The starting design is an antibody Fv modelled against a plant RING-type E3 ubiquitin transferase, which both of its chains contact.

Target sequence: MVPASTEAIVSLPKKKEDGDEIESCSVCLEELPVGAVVSTLPCSHVFHSDCILKWLNKSHYCPICRFEMPIDE

Starting design: VH: EVQLVESGGGLVQPGGSLRLSCVASGFTFSDFEMNWVRQAPGKGLEWLSYIHKNGGTAYYADSVKGRFTISRDNAKNSMYLQMNSLRAEDTAVYYCVRFQSGSPSSSDDPLLVSWGQGTLVTVSS VL: DIVMTQSPLSLPVTPGEPASISCRSSQSLLMAGYNQLDWYLQKPGQSPQLLIYLASRRASGVPDRFSGSGSGTDFTLKISRVEAEDVGVYYCMQVADDITFGQGTRLEIK

Here is the predicted structure of the unmutated complex.
């Protein structure tokens, strides 16, 4: 497995969830409550930031659509 | 339509070398990682090698490490497998494979997986 | 390496009857909330074709008589009614840690 690059992980947009709807985190299978810190991948899939960080330190693929994140050389 | 066409297979003696080619069409080749998978006659599938779209990062199964070299030429939409020090157990059909790819432009969860038709390598004394 | 074990290795089936193929992994394939397991069919004389991805999602053009289930280390491919065109070798493949295949299950019409 090839992790995502350090720059790609650090540069992920982080946002507190403040929408009217509850969303589910695909990594941890939990709802995304208002105030949760979430990250969005370039393929537009949304995850709890901690969940996707753990995954991207092992693999450079989106867990849902397998979009390829940048890797270190 | 996506197409992957392998070539370069044939009969070779043990200790010999072959270079396989895979020519891609129907997609932006330089955007995708590529793989080689082989299948010995009457046996299952074995993943062999991966090459990143940058052409500089490659990974190999232990069974071929040090003997096989994967490479790509994005300008020619081509991937290669240089096989050296060939052994009887390397006899197989060799497939060029694009296993996975999500696209930022896709609105659905498409999984773009494509296999070539395969090219036969026979290593026989 | 994650070891993938399929059973049965040979599966004779009467046309119109259901079939079930098991795949077990030596480690959990549940990564980021999704099971990183795919199913392939290799029909006689053809290259493999994707049937199921992420354990349960059918690939484009795959008939709905094919379904996948399971999570973690234990996965199943089911065919609700086997047809003559379903003959071939079925492989599970994991992508959670590199790529490894099961040994294959040969489905035959009896």
């Amino acid at each position: 497995m090839v992790p995502a690059s350090t720059e790609a992980i650090v540069s992920l947009p982080k946002k507190k969830e403040d929408g009217d709807e509850i969303e589910s985190c695909s990594v941890c299978l939990e709802e995304l409550p208002v105030g949760a810190v979430v990250s969005t991948l370039p393929c537009s899939h949304v995850f709890h930031s901690d969940c996707i960080l753990k995954w991207l330190n092992k693999s450079h693929y989106c867990p849902i659509c397998r979009f390829e994140m940048p890797i270190d050389e | 339509e996506v197409q992957l066409v392998e070539s370069g297979g044939g009969l070779v003696q043990p200790g010999g070398s072959l270079r396989l080619s895979c020519v891609a069409s129907g997609f932006t080749f330089s955007d995708f990682e590529m793989n080689w998978v082989r299948q010995a006659p009457g046996k299952g599938l074995e993943w062999l090698s991966y090459i990143h779209k940058n052409g500089g990062t490659a990974y190999y199964a232990d069974s071929v490490k040090g003997r096989f070299t994967i490479s790509r030429d994005n300008a020619k939409n081509s991937m290669y497998l240089q096989m050296n020090s060939l052994r009887a157990e390397d006899t197989a059909v060799y497939y060029c494979v694009r296993f996975q790819s999500g696209s930022p432009s896709s609105s659905d969860d498409p999984l773009l997986v494509s296999w070539g038709q395969g090219t036969l390598v026979t290593v026989s004394s | 390496d994650i070891v993938m074990t399929q059973s049965p290795l040979s599966l004779p089936v009467t046309p119109g009857e259901p079939a079930s193929i098991s795949c077990r992994s030596s480690q959990s394939l549940l990564m980021a909330g999704y099971n990183q397991l795919d199913w392939y069919l290799q029909k006689p004389g053809q290259s493999p074709q994707l049937l199921i991805y992420l354990a349960s999602r059918r690939a484009s053009g795959v008939p709905d008589r094919f379904s996948g289930s399971g999570s973690g280390t234990d996965f199943t491919l089911k065919i609700s009614r086997v047809e003559a065109e379903d003959v071939g070798v079925y492989y599970c493949m994991q992508v959670a840690d590199d790529i490894t295949f099961g040994q294959g299950t040969r489905l035959e019409i009896k």

Structures and binding effects throughout are predictions rather than measurements. Numbering is sequential along each chain; binder residues are marked heavy or light, and all others are the target's.

The light chain covers Trp55, Pro63 and Ile64, and light Asp38 forms a salt bridge with Arg66. The heavy chain lies against Tyr61, Arg66, Phe67, Glu68 and Ile71. Each step mutates the reference, the best design so far.

The first step changes heavy serine 101 to glycine and heavy glycine 102 to aspartate. The serine grazes Cys65 and Arg66, and the glycine grazes Phe67. The variant ranks worse. It has no reliable pose, so the cause is unclear, though moving a glycine could reshape CDR-H3.

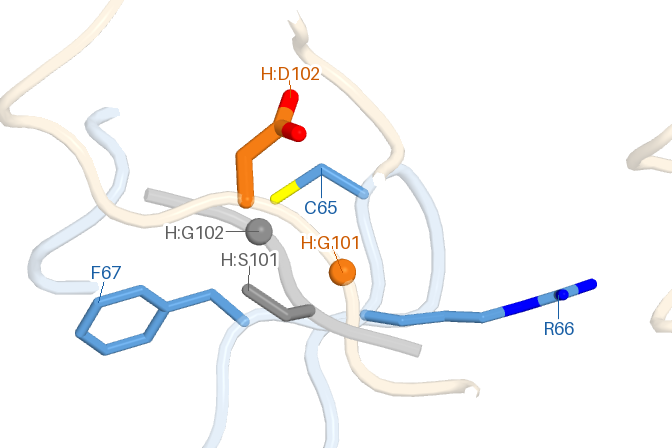
Heavy serine 101 to glycine and glycine 102 to aspartate near Cys65, Arg66 and Phe67, with old side chains gray, new ones orange and target residues blue. Each close-up shows one of several predicted models, with close polar atoms joined by dashes; the text goes by what most predictions agree on, which may be fewer bonds.

Next, heavy glutamine 100 to isoleucine accompanies light leucine 54 to tyrosine. The glutamine hydrogen-bonds to Tyr61 and rests against it and Arg66; the leucine touches Ile64. Predicted binding weakens. The placement is again uncertain, but isoleucine cannot supply that hydrogen bond, and tyrosine may crowd Ile64.

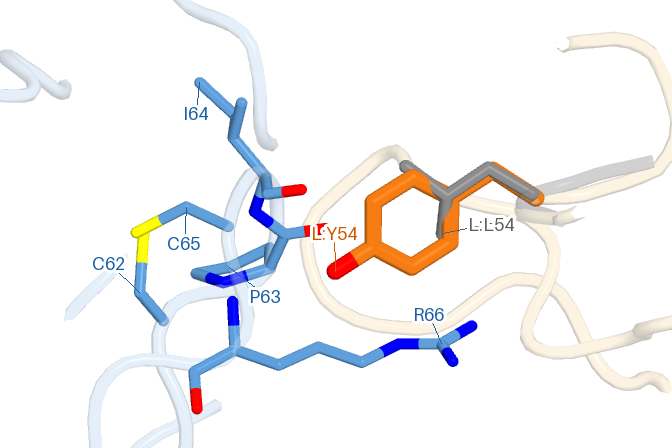
Light leucine 54 to tyrosine, overlaid on the earlier pose beside Pro63, Ile64 and Arg66.

Heavy glutamate 33 to serine is paired with light valine 95 to phenylalanine. The glutamate hydrogen-bonds to His60 and Tyr61 but sits close to Glu68, while the valine barely reaches Met1 and Arg66. This design ranks better and becomes the reference. Heavy Ser33 and heavy Tyr50 now hydrogen-bond to Glu68, and light Phe95 packs against Tyr61 and Arg66. Relieving charge repulsion and filling a gap may both help.

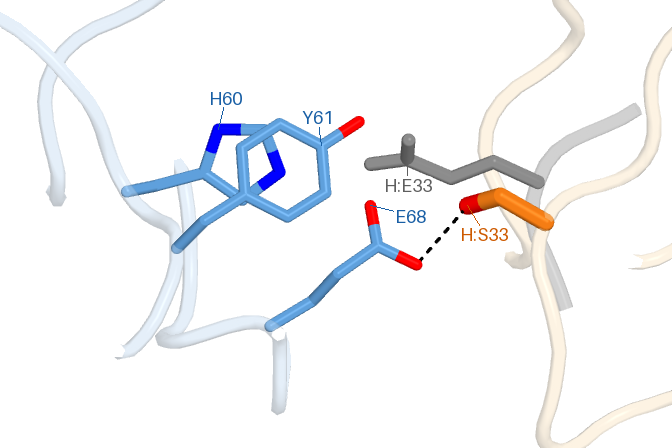
Heavy glutamate 33 to serine, with His60, Tyr61 and Glu68.

The following step takes heavy threonine 57 to isoleucine and light phenylalanine 95 to tryptophan, at contacts with Ile71 and with Tyr61 and Arg66, respectively. The result ranks worse. Both replacements keep those partners, while light Tyr34 loses Val27. The extra bulk apparently gains nothing.

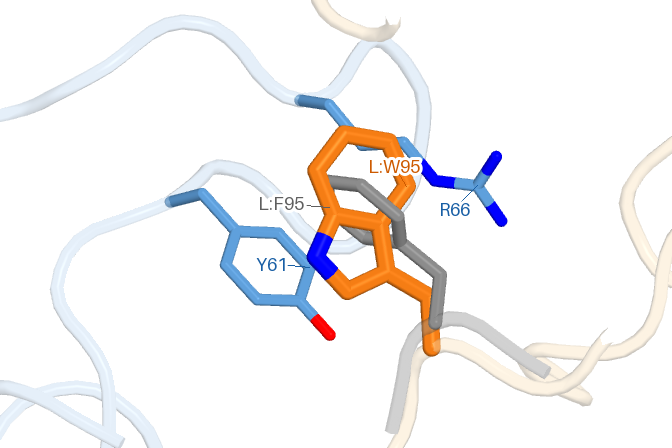
Light phenylalanine 95 to tryptophan beside Tyr61 and Arg66.

Heavy asparagine 54 to alanine and heavy leucine 111 to alanine shorten one side chain that skims Ile71 and Glu73 and another that rests on Arg66. The ranking is about unchanged, and the reference stays. Heavy Ala111 makes no lasting contact, while light Ala32 and light Gly33 gain backbone bonds to Val27 and Ser26. Either the leucine contributes little or those bonds compensate.

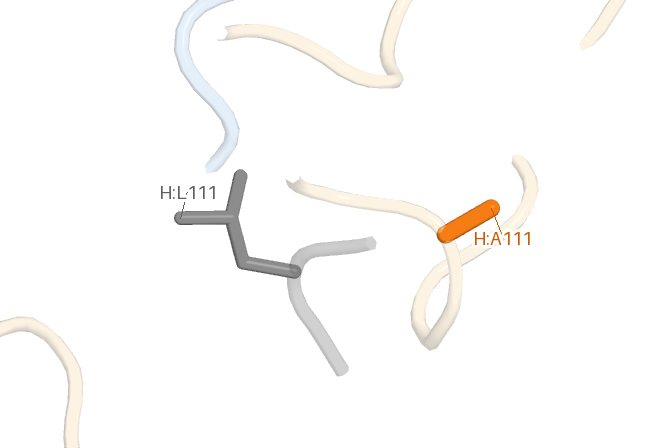
Heavy leucine 111 to alanine, with the old binder overlaid on the new pose.

In CDR-L1, light methionine 31 to phenylalanine joins light tyrosine 34 to leucine. The methionine lies on Trp55; the tyrosine hydrogen-bonds to Ser26 and touches Val27, Phe47, Pro63 and Ile64. Predicted binding hardly changes, so neither is kept. Light Phe31 adds Lys58 and light Leu34 retains Val27, Pro63 and Ile64, perhaps offsetting the lost contacts.

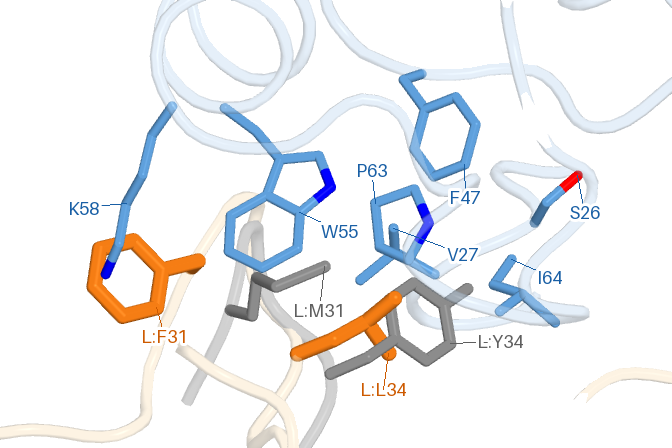
Light tyrosine 34 to leucine and methionine 31 to phenylalanine, with Ser26, Phe47, Trp55, Lys58 and Ile64.

Light methionine 31 to phenylalanine, at Trp55, returns with heavy serine 33 to arginine, at the hydrogen bond to Glu68. The pair is predicted to bind more weakly. The ring still meets Trp55, but the arginine leans on Glu68 without a salt bridge, and heavy Tyr50 loses its bond to that glutamate. The long side chain probably disrupts these polar contacts despite its complementary charge.

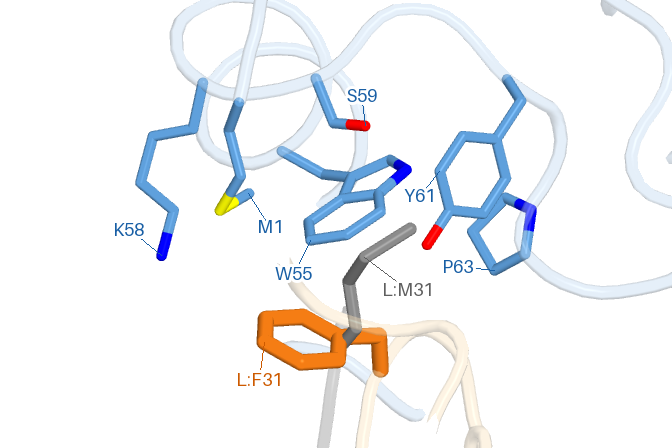
Light methionine 31 to phenylalanine near Trp55, Lys58 and Pro63.

Light glycine 33 to arginine and light tyrosine 34 to glutamine alter a backbone bonded to Val27 and the ring spanning Ser26, Phe47, Pro63 and Ile64. The variant ranks about level with the reference, which stays. Light Arg33 forms a salt bridge with Glu31, possibly compensating for light Gln34 holding only Pro63 and Ile64.

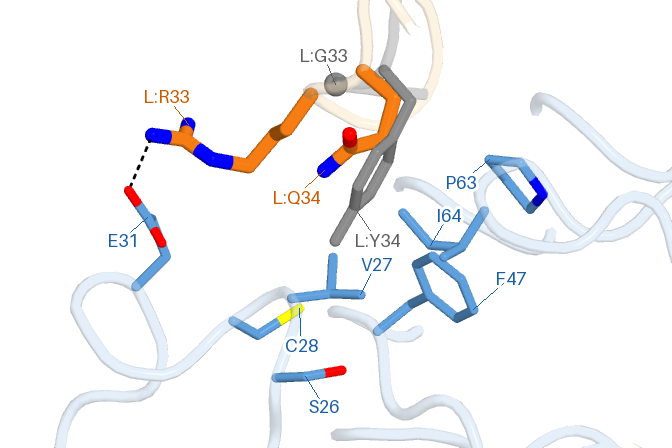
Light tyrosine 34 to glutamine and glycine 33 to arginine, with Val27, Glu31, Pro63 and Ile64.

Heavy glycine 102 to alanine and heavy serine 105 to aspartate change CDR-H3 residues with no persistent target contact. Predicted binding tightens, making this the new reference. The alanine still has no partner, the aspartate only brushes Cys43 and Ser44, and light Ala32 gains Ile52 as its neighbours lose Val27. These contacts explain little; a stiffer loop is one possibility.

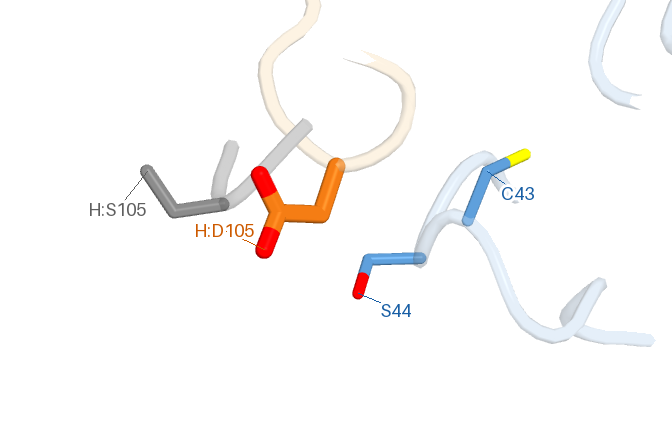
Heavy serine 105 to aspartate beside Cys43 and Ser44.

Light tyrosine 34 to glutamine now comes with light methionine 93 to tyrosine. The old tyrosine covers Phe47, Pro63 and Ile64, and the methionine grazes Arg66. This combination ranks worse. Both new side chains make only glancing contact. Lost hydrophobic packing may matter here, with no new salt bridge to offset it.

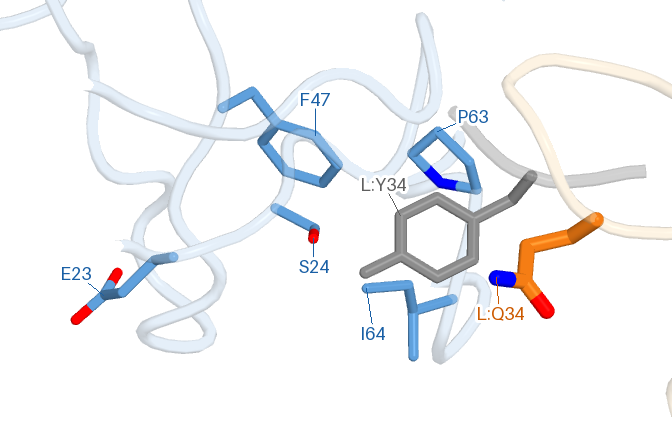
Light tyrosine 34 to glutamine, with Phe47, Pro63 and Ile64.

Another step combines heavy threonine 57 to methionine, at Ile71, with light phenylalanine 95 to tryptophan, at Met1, Tyr61 and Arg66. Weaker binding is predicted. Those contacts persist, but heavy Pro104 leaves Phe67 and light Ala32 leaves Ile52. Larger residues may nudge the binder out of place, though neither position is tested alone.

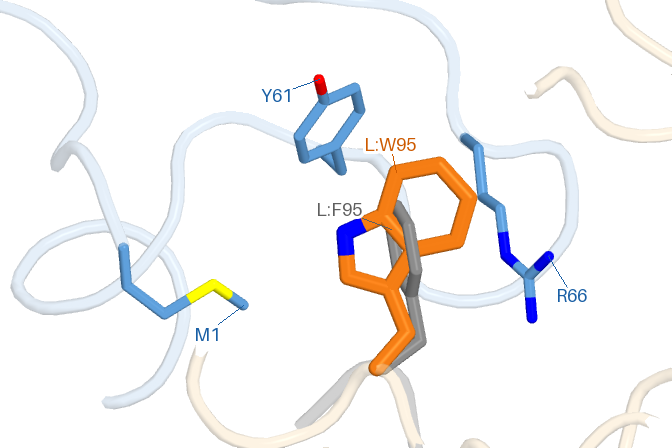
Light phenylalanine 95 to tryptophan among Met1, Tyr61 and Arg66.

Light alanine 32 to glycine and light leucine 54 to alanine trim side chains touching Cys51, Ile52 and Pro63 in the first case and Ile64 in the second. The design ranks far worse. Both positions lose their packing, and light Tyr34 loses Phe47. New backbone bonds to Ser26, Val27 and Arg66 seem a poor substitute for nonpolar contact.

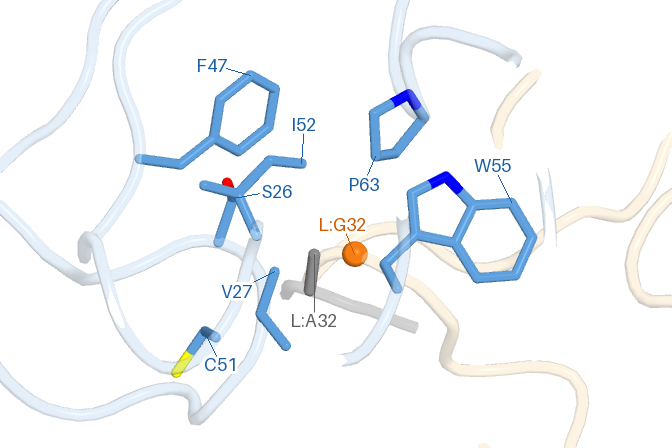
Light alanine 32 to glycine, with Val27, Cys51, Ile52 and Pro63.

Heavy tyrosine 50 to histidine is combined with light leucine 54 to glutamate. The tyrosine hydrogen-bonds to His60 and Glu68, and the leucine rests on Ile64. The variant is predicted to bind much more weakly. The shorter histidine bonds to Tyr61 instead, and the glutamate puts a charge against hydrophobic Ile64. Either could be costly.

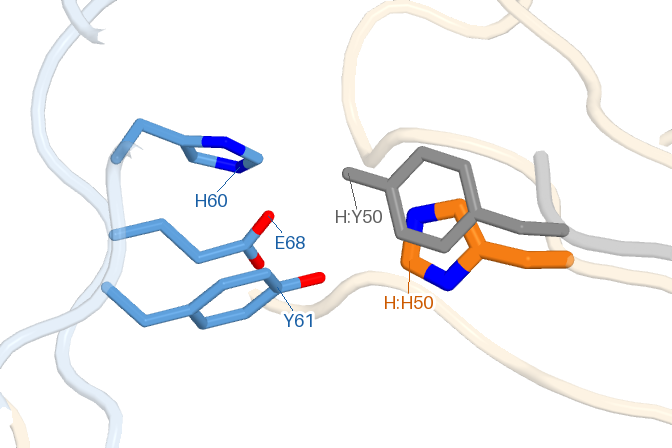
Heavy tyrosine 50 to histidine, with His60, Tyr61 and Glu68.

Heavy histidine 52 to tyrosine, at Ile71, goes with heavy aspartate 108 to serine, which has no stable partner. The pair ranks better and becomes the reference. The tyrosine stays on Ile71, the serine grazes Cys65, and heavy Ala102 now packs against Cys65 and Phe67. The larger ring may cover Ile71 better, or removing the charge may let CDR-H3 settle closer.

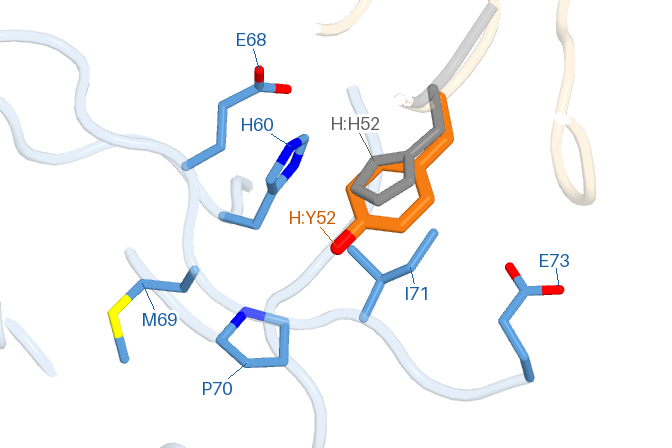
Heavy histidine 52 to tyrosine, with Glu68, Pro70 and Ile71.

Light methionine 31 to phenylalanine, on Trp55, is then paired with light phenylalanine 95 to valine, removing the ring against Met1, Tyr61 and Arg66. The result ranks far worse. Light Phe31 keeps Trp55, but the valine scarcely reaches Arg66, and light Tyr34 loses Phe47. Since light Phe31 appeared earlier in a neutral variant, the missing ring at 95 is the likelier cause.

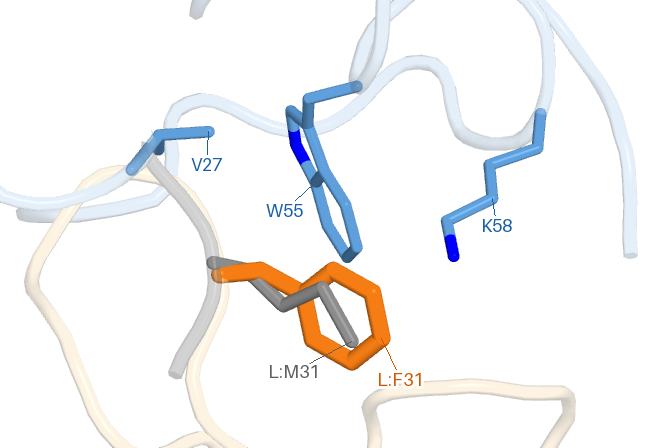
Light methionine 31 to phenylalanine near Val27, Trp55 and Lys58.

The best design overall carries heavy Ser33, Tyr52, Ala102, Asp105 and Ser108, together with light Phe95. It ranks far better than the start, and its modelled interface is moderately confident.

Final design: VH: EVQLVESGGGLVQPGGSLRLSCVASGFTFSDFSMNWVRQAPGKGLEWLSYIYKNGGTAYYADSVKGRFTISRDNAKNSMYLQMNSLRAEDTAVYYCVRFQSASPDSSSDPLLVSWGQGTLVTVSS VL: DIVMTQSPLSLPVTPGEPASISCRSSQSLLMAGYNQLDWYLQKPGQSPQLLIYLASRRASGVPDRFSGSGSGTDFTLKISRVEAEDVGVYYCMQFADDITFGQGTRLEIK

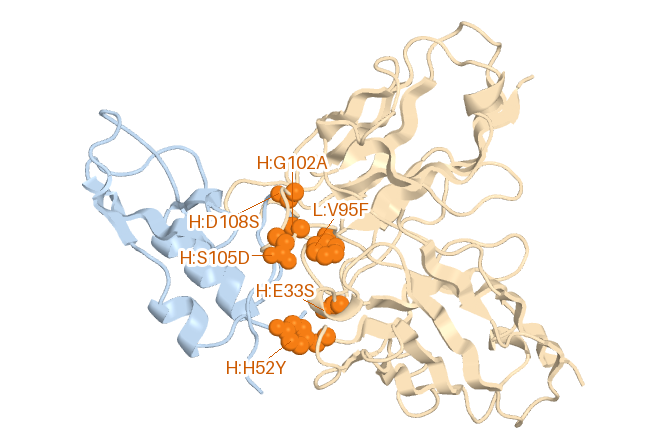
The final complex, with the target pale blue, the binder pale orange and mutated side chains as orange spheres.

Although paired mutations leave individual credit uncertain, the predictions favor a binder that surrounds Arg66, with light Asp38 supplying opposite charge, light Gln36 a hydrogen bond and light Phe95 a ring that also meets Tyr61. Near Glu68, they favor neutral hydroxyl groups, from heavy Ser33 and heavy Tyr50. Hydrophobic surfaces suit nonpolar or aromatic partners: light Ala32, Tyr34 and Leu54 around Pro63 and Ile64, heavy Tyr52 on Ile71, and heavy Ala102 and Pro104 on Phe67. They disfavor either charge at heavy 33, valine at light 95, enlarging light 95 together with heavy 57, and the variants that shrink, enlarge or charge light Leu54.